# Side-chain swaps in a nanobody modeled against a putative acyl-CoA N-acyltransferase

Target, a putative bacterial acyl-CoA N-acyltransferase (possibly one domain of it): MEEQLETSPVAYSLIENKSDTAIGHIHFHPTFNDYTYEIGWVIHPDSQKKGYAFEAAKALMEHGFAKMNIQRIVATCQPENTASYQLMEKLGMRREGHFKQCIQRSNGEWCDEYFYAILKTEM

Starting nanobody: QVQLQESGGGLVQPGGSLRLSCAASGDTDSIILSGWYRQSPGKQRELVATITELGRTDHVYSVKGRFTISRENAKNAWYLQMNSLKPEDTGVYYCHAFTFLLEISWGQGTQVTVSS

Computed backbone of the complex, before any changes:
């Protein structure tokens, strides 16, 4: 699992503090190669109205392109996750694919994925 | 970790001005997003303005043109200049910081009251 936890942001991602300011999780890690990063989020329901997910993701993408030698950032979500892909689009990401039946759930159902990306030159 | 301390709140008449300050200490080099939230009585905490480490600012529509966020990197501080204050701007103002270690920090809050 270090192999998957090496790509999992949970161990060093957002830590919910003791105040009423919980915002959920963001992850940001290399994928495909050293110059491409995946960004993803699980946003606490109470914080989705606050716009913080957008500002945090945007700041992280800017930092990645400016300081971390990142060329490309990608994100995925299921098509029914309207909030997630709308956030990707608001961040300026482009839908590069709709992968049909690419993931099997534990109950045996097959699910699609939208694939989004943004390039350093597009920020 | 990053620790944050607000100052500059107070009582002011409608149309007046205040300047809030946030001083950061600790691992301040890790900060990639700085900003201000506010909480009016009986409402949820809402975003007011942000500034990134590269200087990009954003303000919610209700304060655009009246409030200005700025950052002074040499002092690890950022500011919220609030002009043309209205009673609906009353609330507790919190500074916040987000780091490239994916951590968020909050200040303790400073009260702003706009009333006759």
């Amino acid at each position: 699992m270090e192999e998957q936890l090496e790509t999992s942001p949970v161990a060093y991602s957002l830590i919910e503090n003791k105040s009423d300011t919980a915002i959920g999780h963001i992850h940001f890690h290399p994928t495909f190669n050293d110059y491409t990063y995946e960004i993803g989020w699980v946003i606490h329901p109470d914080s989705q109205k606050k716009g913080y997910a957008f500002e945090a993701a945007k700041a992280l993408m800017e930092h990645g392109f400016a300081k971390m030698n990142i060329q490309r950032i990608v994100a995925t979500c299921q098509p029914e996750n309207t909030a997630s892909y709308q956030l990707m689009e608001k961040l300026g990401m482009r839908r590069e694919g709709h992968f049909k039946q690419c993931i099997q759930r534990s109950n045996g159902e097959w699910c699609d994925e939208y694939f989004y990306a943004i390039l350093k030159t597009e920020m | 970790q990053v620790q944050l301390q607000e100052s500059g709140g107070g009582l002011v008449q409608p149309g007046g001005s205040l300047r809030l300050s946030c001083a950061a200490s600790g691992d301040t080099d890790s900060i990639i997003l700085s900003g201000w939230y506010r909480q009016s009585p009986g409402k949820q905490r809402e975003l007011v303005a942000t500034i990134t480490e590269l200087g990009r600012t954003d303000h919610v529509y209700s304060v655009k043109g009246r409030f200005t966020i700025s950052r002074e990197n040499a002092k690890n501080a950022w500011y919220l200049q609030m002009n043309s204050l209205k009673p609906e701007d009353t609330g507790v103002y919190y500074c916040h910081a987000f780091t490239f270690l994916l951590e968020i920090s909050w200040g303790q809050g400073t009260q702003v009251t706009v009333s006759s």

The site centers on a target helix running from Y52 to H63, with strand and loop residues alongside. The helix offers the aromatic Y52 and H63, the nonpolar A56, A59 and L60, and the charged E55, K58 and E62. All three of the binder's CDR loops reach it, as does framework Y37. Numbering is sequential along each chain and follows no antibody scheme.

All structures and binding effects here are computed estimates that have not been tested experimentally. Each mutant is built on and compared with the reference, meaning the best design so far, beginning with the starting nanobody.

## T52S

Next to the reference, the T52S mutant is predicted to bind much more weakly. Binder T52, in CDR2, only grazes target A59 and E62, yet the serine version has no reliable placement on the target. Serine keeps the hydroxyl and drops a methyl group, which might matter to the loop's shape, but such faint contacts do not explain the loss. The swap is not kept.

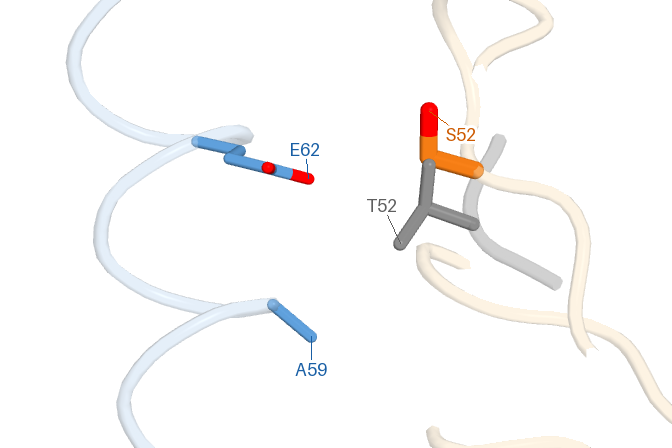
T52S beside target A59 and E62, with the old side chain gray, the new one orange and target residues blue. Each close-up shows one of several predicted models, with close polar atoms joined by dashes; the text follows the consensus of the predictions, so the two can differ.

## L33F and F98I

The pair L33F and F98I probably binds far more loosely than the reference. Binder L33 in CDR1 rests against target E55 and A59, and F98 in CDR3 covers target A56. The mutant yields no dependable pose. Both positions stay hydrophobic, so shape may be the problem: one gains a bulky ring and the other loses one. Their effects cannot be separated, and both are dropped.

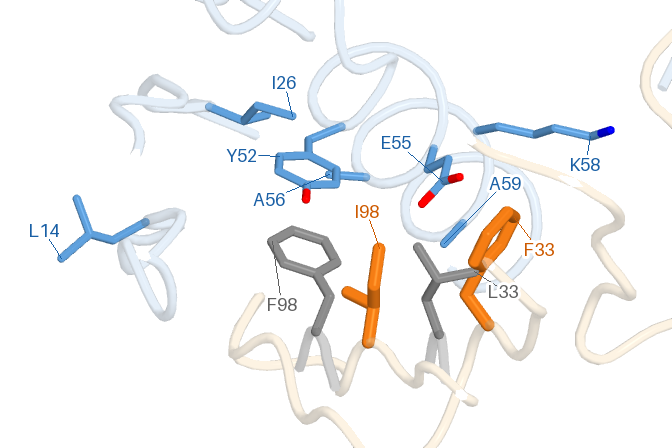
L33F and F98I with target residues including I26, Y52, E55, A56 and A59.

## F98Q

Taken alone, F98Q may well weaken binding greatly. The binder's ring over target A56 becomes a flexible, polar amide, and the complex no longer models convincingly. An alanine methyl offers that amide no hydrogen-bond partner, which suggests that this spot needs nonpolar cover. F98 stays.

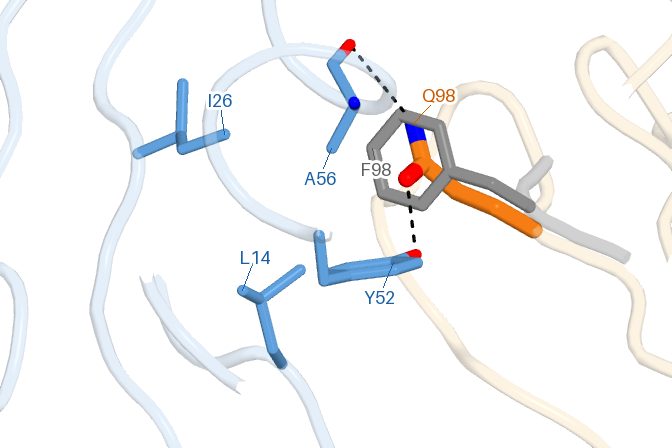
F98Q with target L14, I26, Y52 and A56.

## I32L, D58M and L101R

When I32L, D58M and L101R are introduced together, predicted binding improves. In CDR1, L32 lies against target A59, L60 and H63, as the isoleucine does. In CDR2, D58 holds a negative charge near target E55, whereas neutral M58 packs against that glutamate. Position 101 in CDR3 stays peripheral, with leucine brushing target Y12 and arginine brushing target L5.

Nearby, binder L33 trades target A59 for A56, and framework L47 reaches target Y52. Binder T50 loses its packing on target E55, and binder E53 its hydrogen bond to target H63. Relief of charge repulsion is a plausible source of the gain, although no swap is isolated. All three enter the reference.

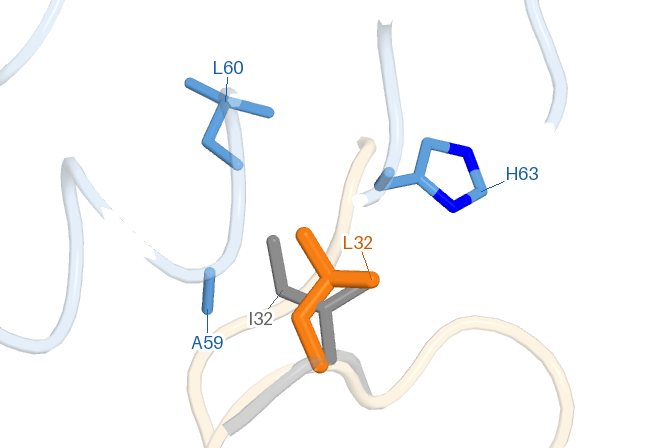
I32L with target A59, L60 and H63.

## L33D and F98W

The computed effect of L33D with F98W is strongly unfavorable. In the reference, binder L33 contacts target Y52, E55 and A56, while F98 contacts target I26 and A56. The mutant has no trustworthy pose. Aspartate would bring a negative charge close to target E55, and tryptophan may be too large for the space phenylalanine fills. Either could be responsible, and neither is retained.

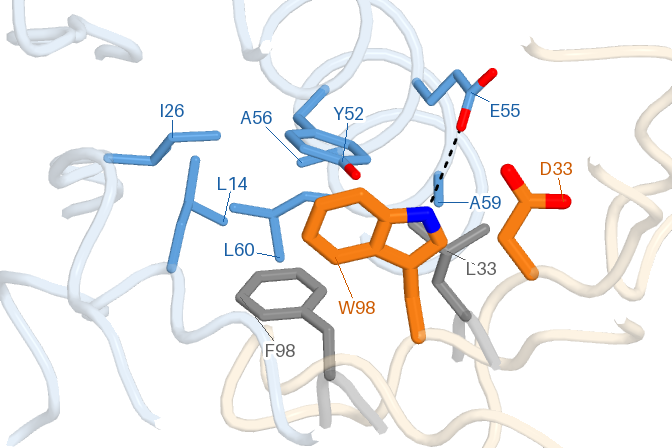
L33D and F98W with target residues including I26, Y52, E55 and A56.

## E53Y and E103T

With E53Y and E103T, the modeled complex seems much more loosely bound. Neither binder glutamate, E53 in CDR2 or E103 in CDR3, has a persistent target contact in the reference, yet the mutant fails to dock convincingly. The swaps remove negative charge and may alter the loops, but the contacts offer no explanation. The reference is unchanged.

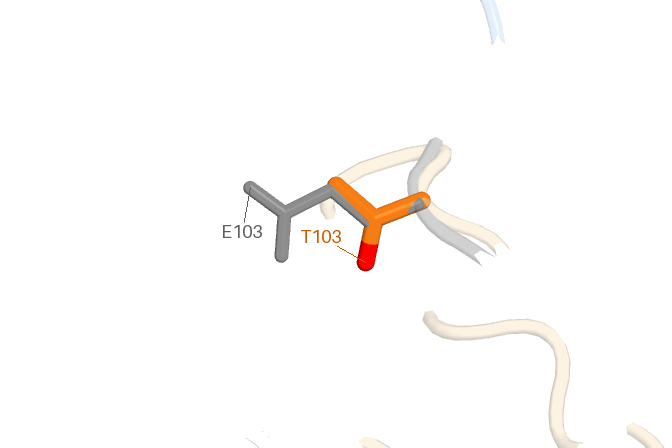
E103T, with the mutant laid onto the earlier pose and no target residue near enough to draw.

## I104F

Compared with the reference, the I104F mutant is predicted to bind better. Binder I104 in CDR3 touches target Y52, and phenylalanine keeps that contact while extending to target I23 and I26. Binder H96 also gains target I23, and framework W106 gains target A22. The larger ring appears to fill a hydrophobic space between the helix and the neighboring strand and loop. This gain belongs to a single swap, and F104 is carried forward.

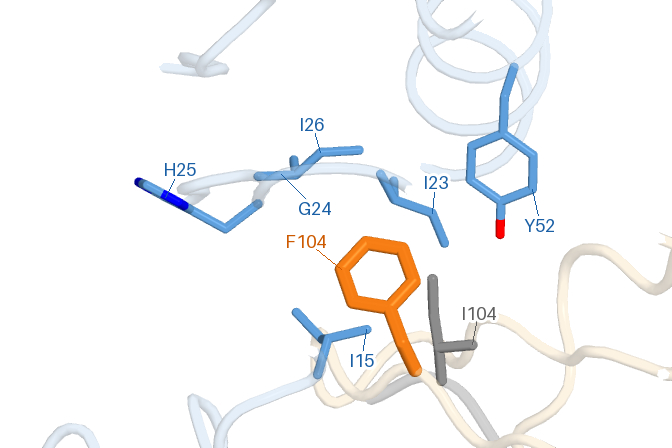
I104F with target residues including I23, H25, I26 and Y52.

## L33V and F100I

L33V combined with F100I is probably far looser on the target than the reference. Leucine at binder position 33 sits firmly against target Y52, E55 and A56, which the shorter valine only skims. In CDR3, I100 keeps the phenylalanine's contact with target H63, though without an aromatic face.

Binder L32, H96 and W106 lose their packing on target A59, I23 and A22, respectively. A hydrogen bond from binder E53 to target H63 and packing of binder L54 on target E62 evidently do not compensate. Poorer filling at position 33 is a reasonable but unisolated cause. Both swaps are discarded.

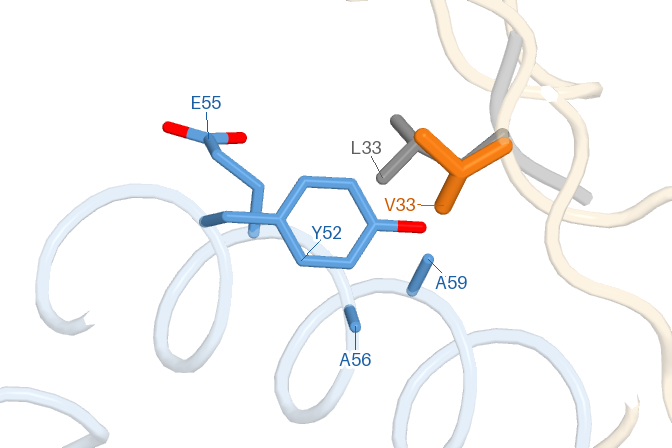
L33V with target Y52, E55, A56 and A59.

## M58E and F98N

As a pair, M58E and F98N may well bind much less tightly than the reference. Binder M58 lies against target E55, and F98 now spans target I26, A56 and L60. No reliable pose emerges for the mutant. Glutamate would restore a like charge beside target E55, and asparagine would put a small polar group on a nonpolar patch. Both are plausible liabilities, and neither is adopted.

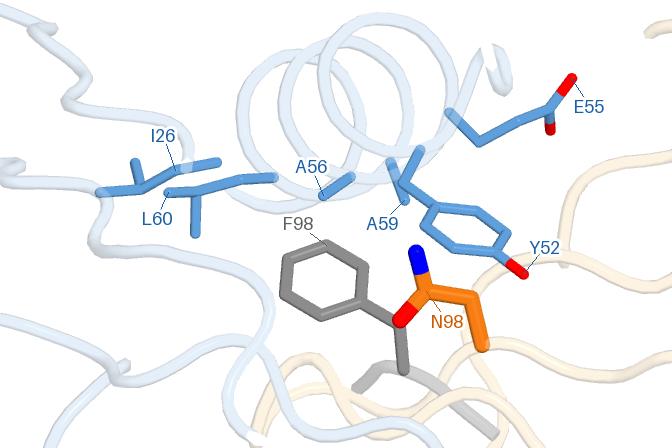
F98N with target residues including I26, A56 and L60.

## F98Y and F100S

When F98Y and F100S enter the reference, predicted binding declines sharply. The model cannot place this mutant with confidence. Tyrosine adds a hydroxyl to the binder ring facing target I26, A56 and L60, where it may lack room or a partner. Serine removes the ring that rests on target H63. The pairing leaves open whether tyrosine alone is tolerated, and both phenylalanines stay.

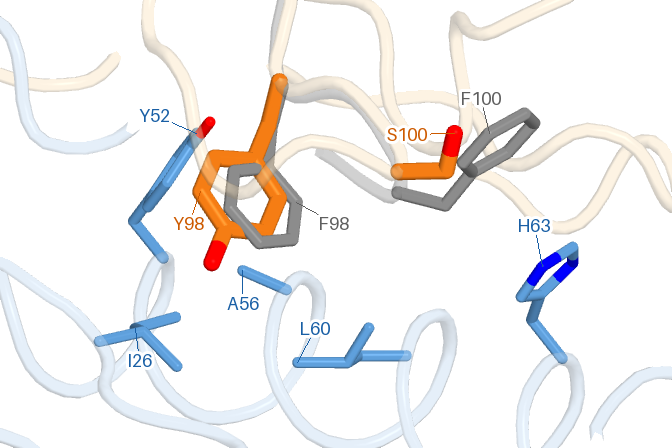
F98Y and F100S laid onto the earlier pose, with target I26, Y52, A56, L60 and H63.

## R101F

For R101F, the computed effect on binding is heavily unfavorable. Binder R101 has no lasting target contact, and phenylalanine only brushes target L14 and N17. Elsewhere, binder L33 and T50 gain packing on target A59 and E55, and binder E53 hydrogen-bonds to target H63. Binder L32 and H96 lose target A59 and I23. These small rearrangements do not clearly account for so large a decline. R101 is retained.

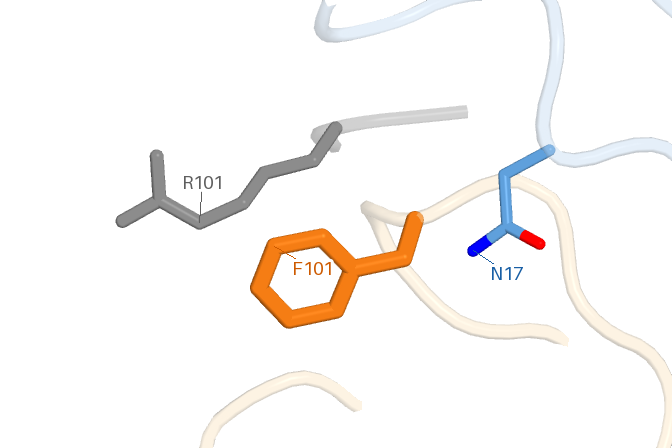
R101F near target N17.

## R101Y

With R101Y, the predicted complex seems far more loosely bound. Like arginine, tyrosine makes no consistent target contact, but the binder's pose moves. Binder L33, L47 and T50 all come off target Y52. Binder L33 gains target A59 and E53 hydrogen-bonds to target H63, while binder R56 approaches the like-charged target K58.

Both aromatic replacements fare badly, so arginine may help indirectly through its charge or its effect on CDR3. The swap is set aside.

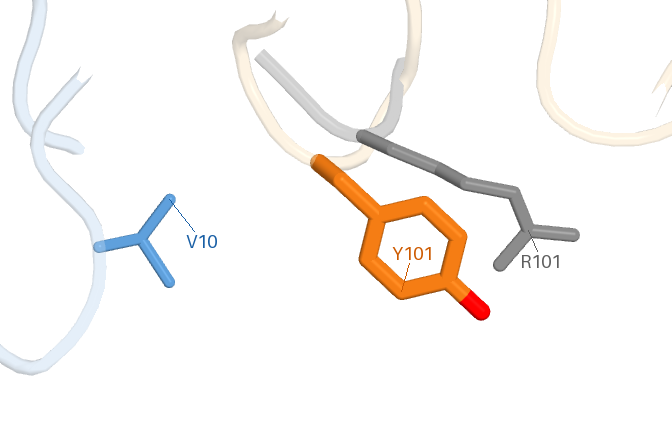
R101Y near target V10.

## L32W and R101Y

Relative to the reference, the mutant carrying L32W and R101Y is expected to bind much worse. Binder L32 fits against target A59, L60 and H63, while R101 has no stable partner, and the mutant finds no credible pose. Tryptophan could crowd the helix, but R101Y is already strongly unfavorable alone, so little can be concluded about position 32. Neither swap is kept.

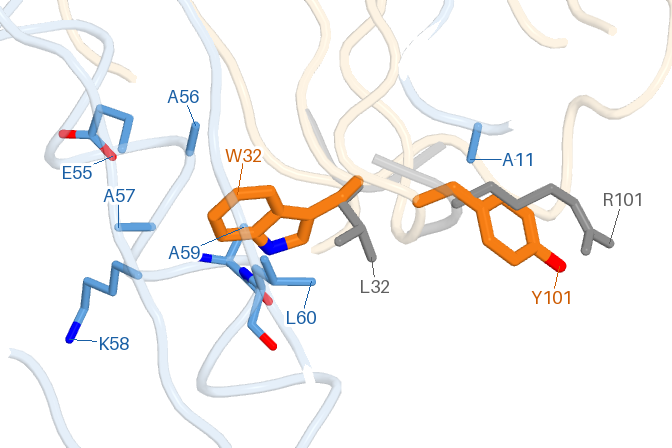
L32W and R101Y laid onto the earlier pose, with target residues including A11, A56, A59 and L60.

## F98G

F98G probably leaves binding far looser than in the reference. Glycine removes the whole binder side chain that covers target I26, A56 and L60, and no convincing complex forms in the model. It likely leaves a gap and makes CDR3 more flexible. Together with F98Q, this single swap points to F98 as a hydrophobic anchor, and the phenylalanine remains.

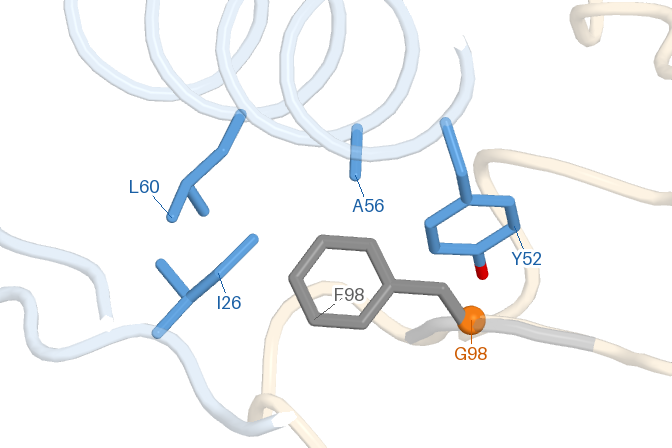
F98G laid onto the earlier pose, with target I26, Y52, A56 and L60.

## L102Y

On its own, L102Y may well bind far less tightly than the reference. Binder L102 in CDR3 nestles against target strand residues H27 and F28 and helix residue L60. With tyrosine, the placement becomes unreliable. A longer, rigid side chain with a polar tip may not fit this largely nonpolar junction. L102 stays.

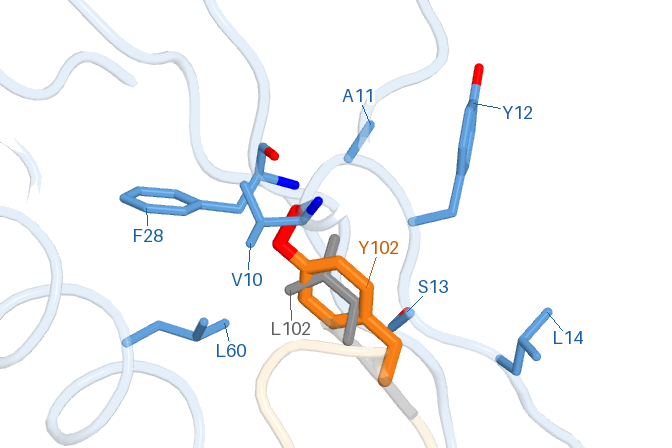
L102Y with target residues including Y12, L14, F28 and L60.

## T52S and E53Y

When T52S and E53Y are made together, predicted binding improves. Neither binder T52 nor E53 holds a steady target contact in the reference. S52 only grazes target A59, but Y53 lies across target A59, E62 and H63 and hydrogen-bonds to the H63 backbone. Binder L54 also gains packing on target E62.

The tyrosine supplies most of the new contact and removes an acidic group from the vicinity of target E62. However, T52S fares badly alone and E53Y fares badly with E103T, both in earlier references. Serine may give the tyrosine room to settle, or the intervening swaps may matter. The pair joins the reference.

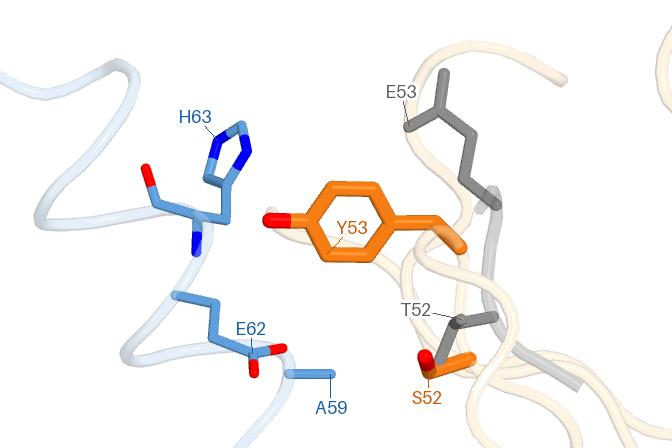
T52S and E53Y with target A59, E62 and H63.

## R56K

The predicted effect of R56K is strongly unfavorable. Binder R56 in CDR2 forms salt bridges with target E55 and E62 and packs against target K58 despite their shared charge. Lysine keeps the positive charge, yet gives no dependable pose. Arginine's longer reach and broad guanidinium group may be needed to engage both glutamates. R56 is retained.

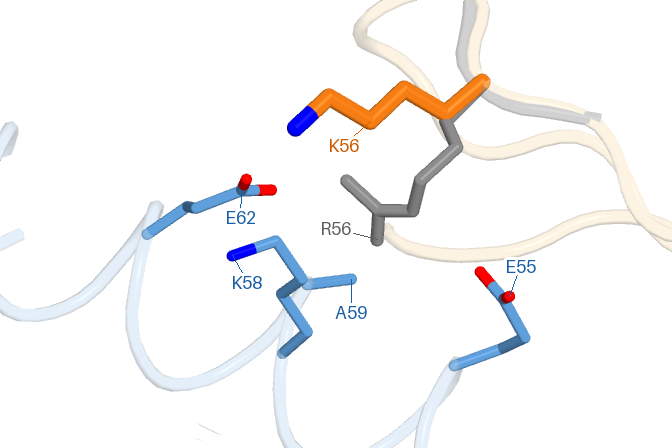
R56K laid onto the earlier pose, with target E55, K58, A59 and E62.

## R56N and F104Y

With R56N and F104Y, the modeled complex seems much less tightly bound. The mutant lacks a reliable pose. Short, neutral asparagine cannot reproduce the binder's salt bridges to target E55 and E62. Tyrosine adds a hydroxyl where binder F104 meets target I23, H25 and Y52. Given the R56K result, losing arginine could suffice, so the hydroxyl's own effect is unknown. Both swaps are dropped.

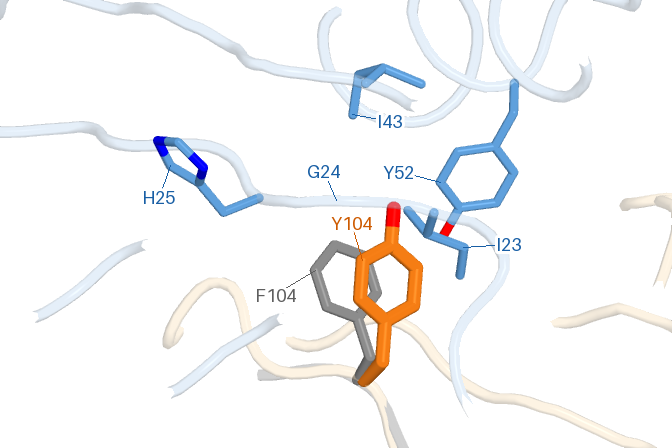
F104Y laid onto the earlier pose, with target residues including I23, H25 and Y52.

## L32F, R56H and F100D

Next to the reference, the mutant with L32F, R56H and F100D is predicted to bind far worse. Binder F32 keeps the leucine's contacts with target A59, L60 and H63. D100 still touches target H63, adding a hydrogen bond to it and contact with target M68. H56, however, loses the salt bridges to target E55 and E62 and merely brushes target K58.

The pose shifts: binder M58 gains target Y52, while binder L33, Y37 and Y53 lose packing on target E55, Y52 and A59, respectively. The missing salt bridges fit the other results at position 56, though no swap is isolated here. None is carried forward.

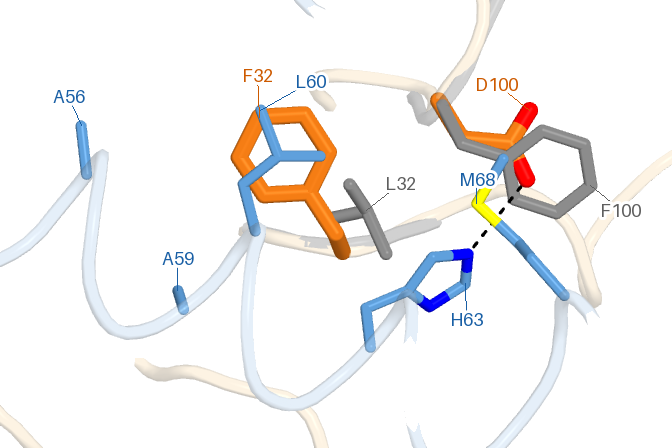
L32F and F100D, with the old binder laid onto the new pose, beside target A56, A59, L60, H63 and M68.

## The resulting design

The best design carries I32L, T52S, E53Y, D58M, L101R and I104F. It is predicted to bind far better than the starting nanobody, and its interface is modeled with confidence.

Final sequence: QVQLQESGGGLVQPGGSLRLSCAASGDTDSILLSGWYRQSPGKQRELVATISYLGRTMHVYSVKGRFTISRENAKNAWYLQMNSLKPEDTGVYYCHAFTFRLEFSWGQGTQVTVSS

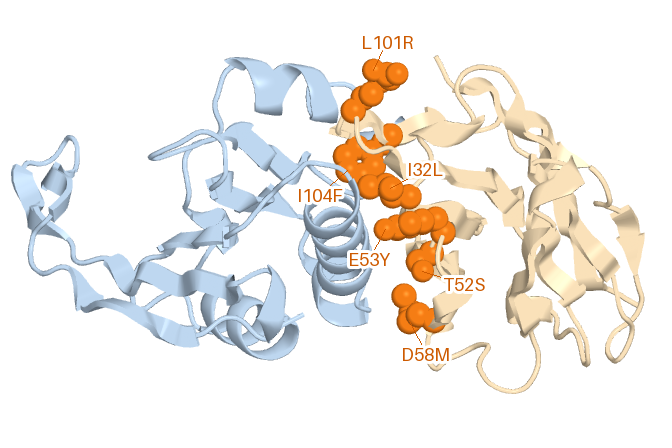
The whole final complex, with the target pale blue, the binder pale orange and side chains that differ from the start as orange spheres.

## What the predictions favor against this target

The predictions favor closely fitted nonpolar side chains along the target helix and the adjoining strand. Binder F98 covers target I26, A56 and L60, L102 meets target H27, F28 and L60, and F104 reaches target I23, H25 and Y52. Single swaps support each of these choices. Leucines at binder positions 32 and 33 and phenylalanine at 100 complete the cover, although their alternatives appear only in combinations. The framework also contributes, with binder Y37 and L47 on target Y52 and a salt bridge from binder E46 to target K50.

Near target E55 and E62, the models favor arginine at binder position 56 and a neutral side chain such as methionine at 58. Binder Y53, accompanied by S52, adds packing and a backbone hydrogen bond at target H63. Arginine at 101 is preferred to aromatic residues despite making no steady contact.

The predictions argue against polar or missing side chains at binder position 98, tyrosine at 102 and, less directly, acidic groups facing target E55. Even conservative swaps such as R56K can be costly, and the result for T52S with E53Y shows that a swap's value can depend on the rest of the binder.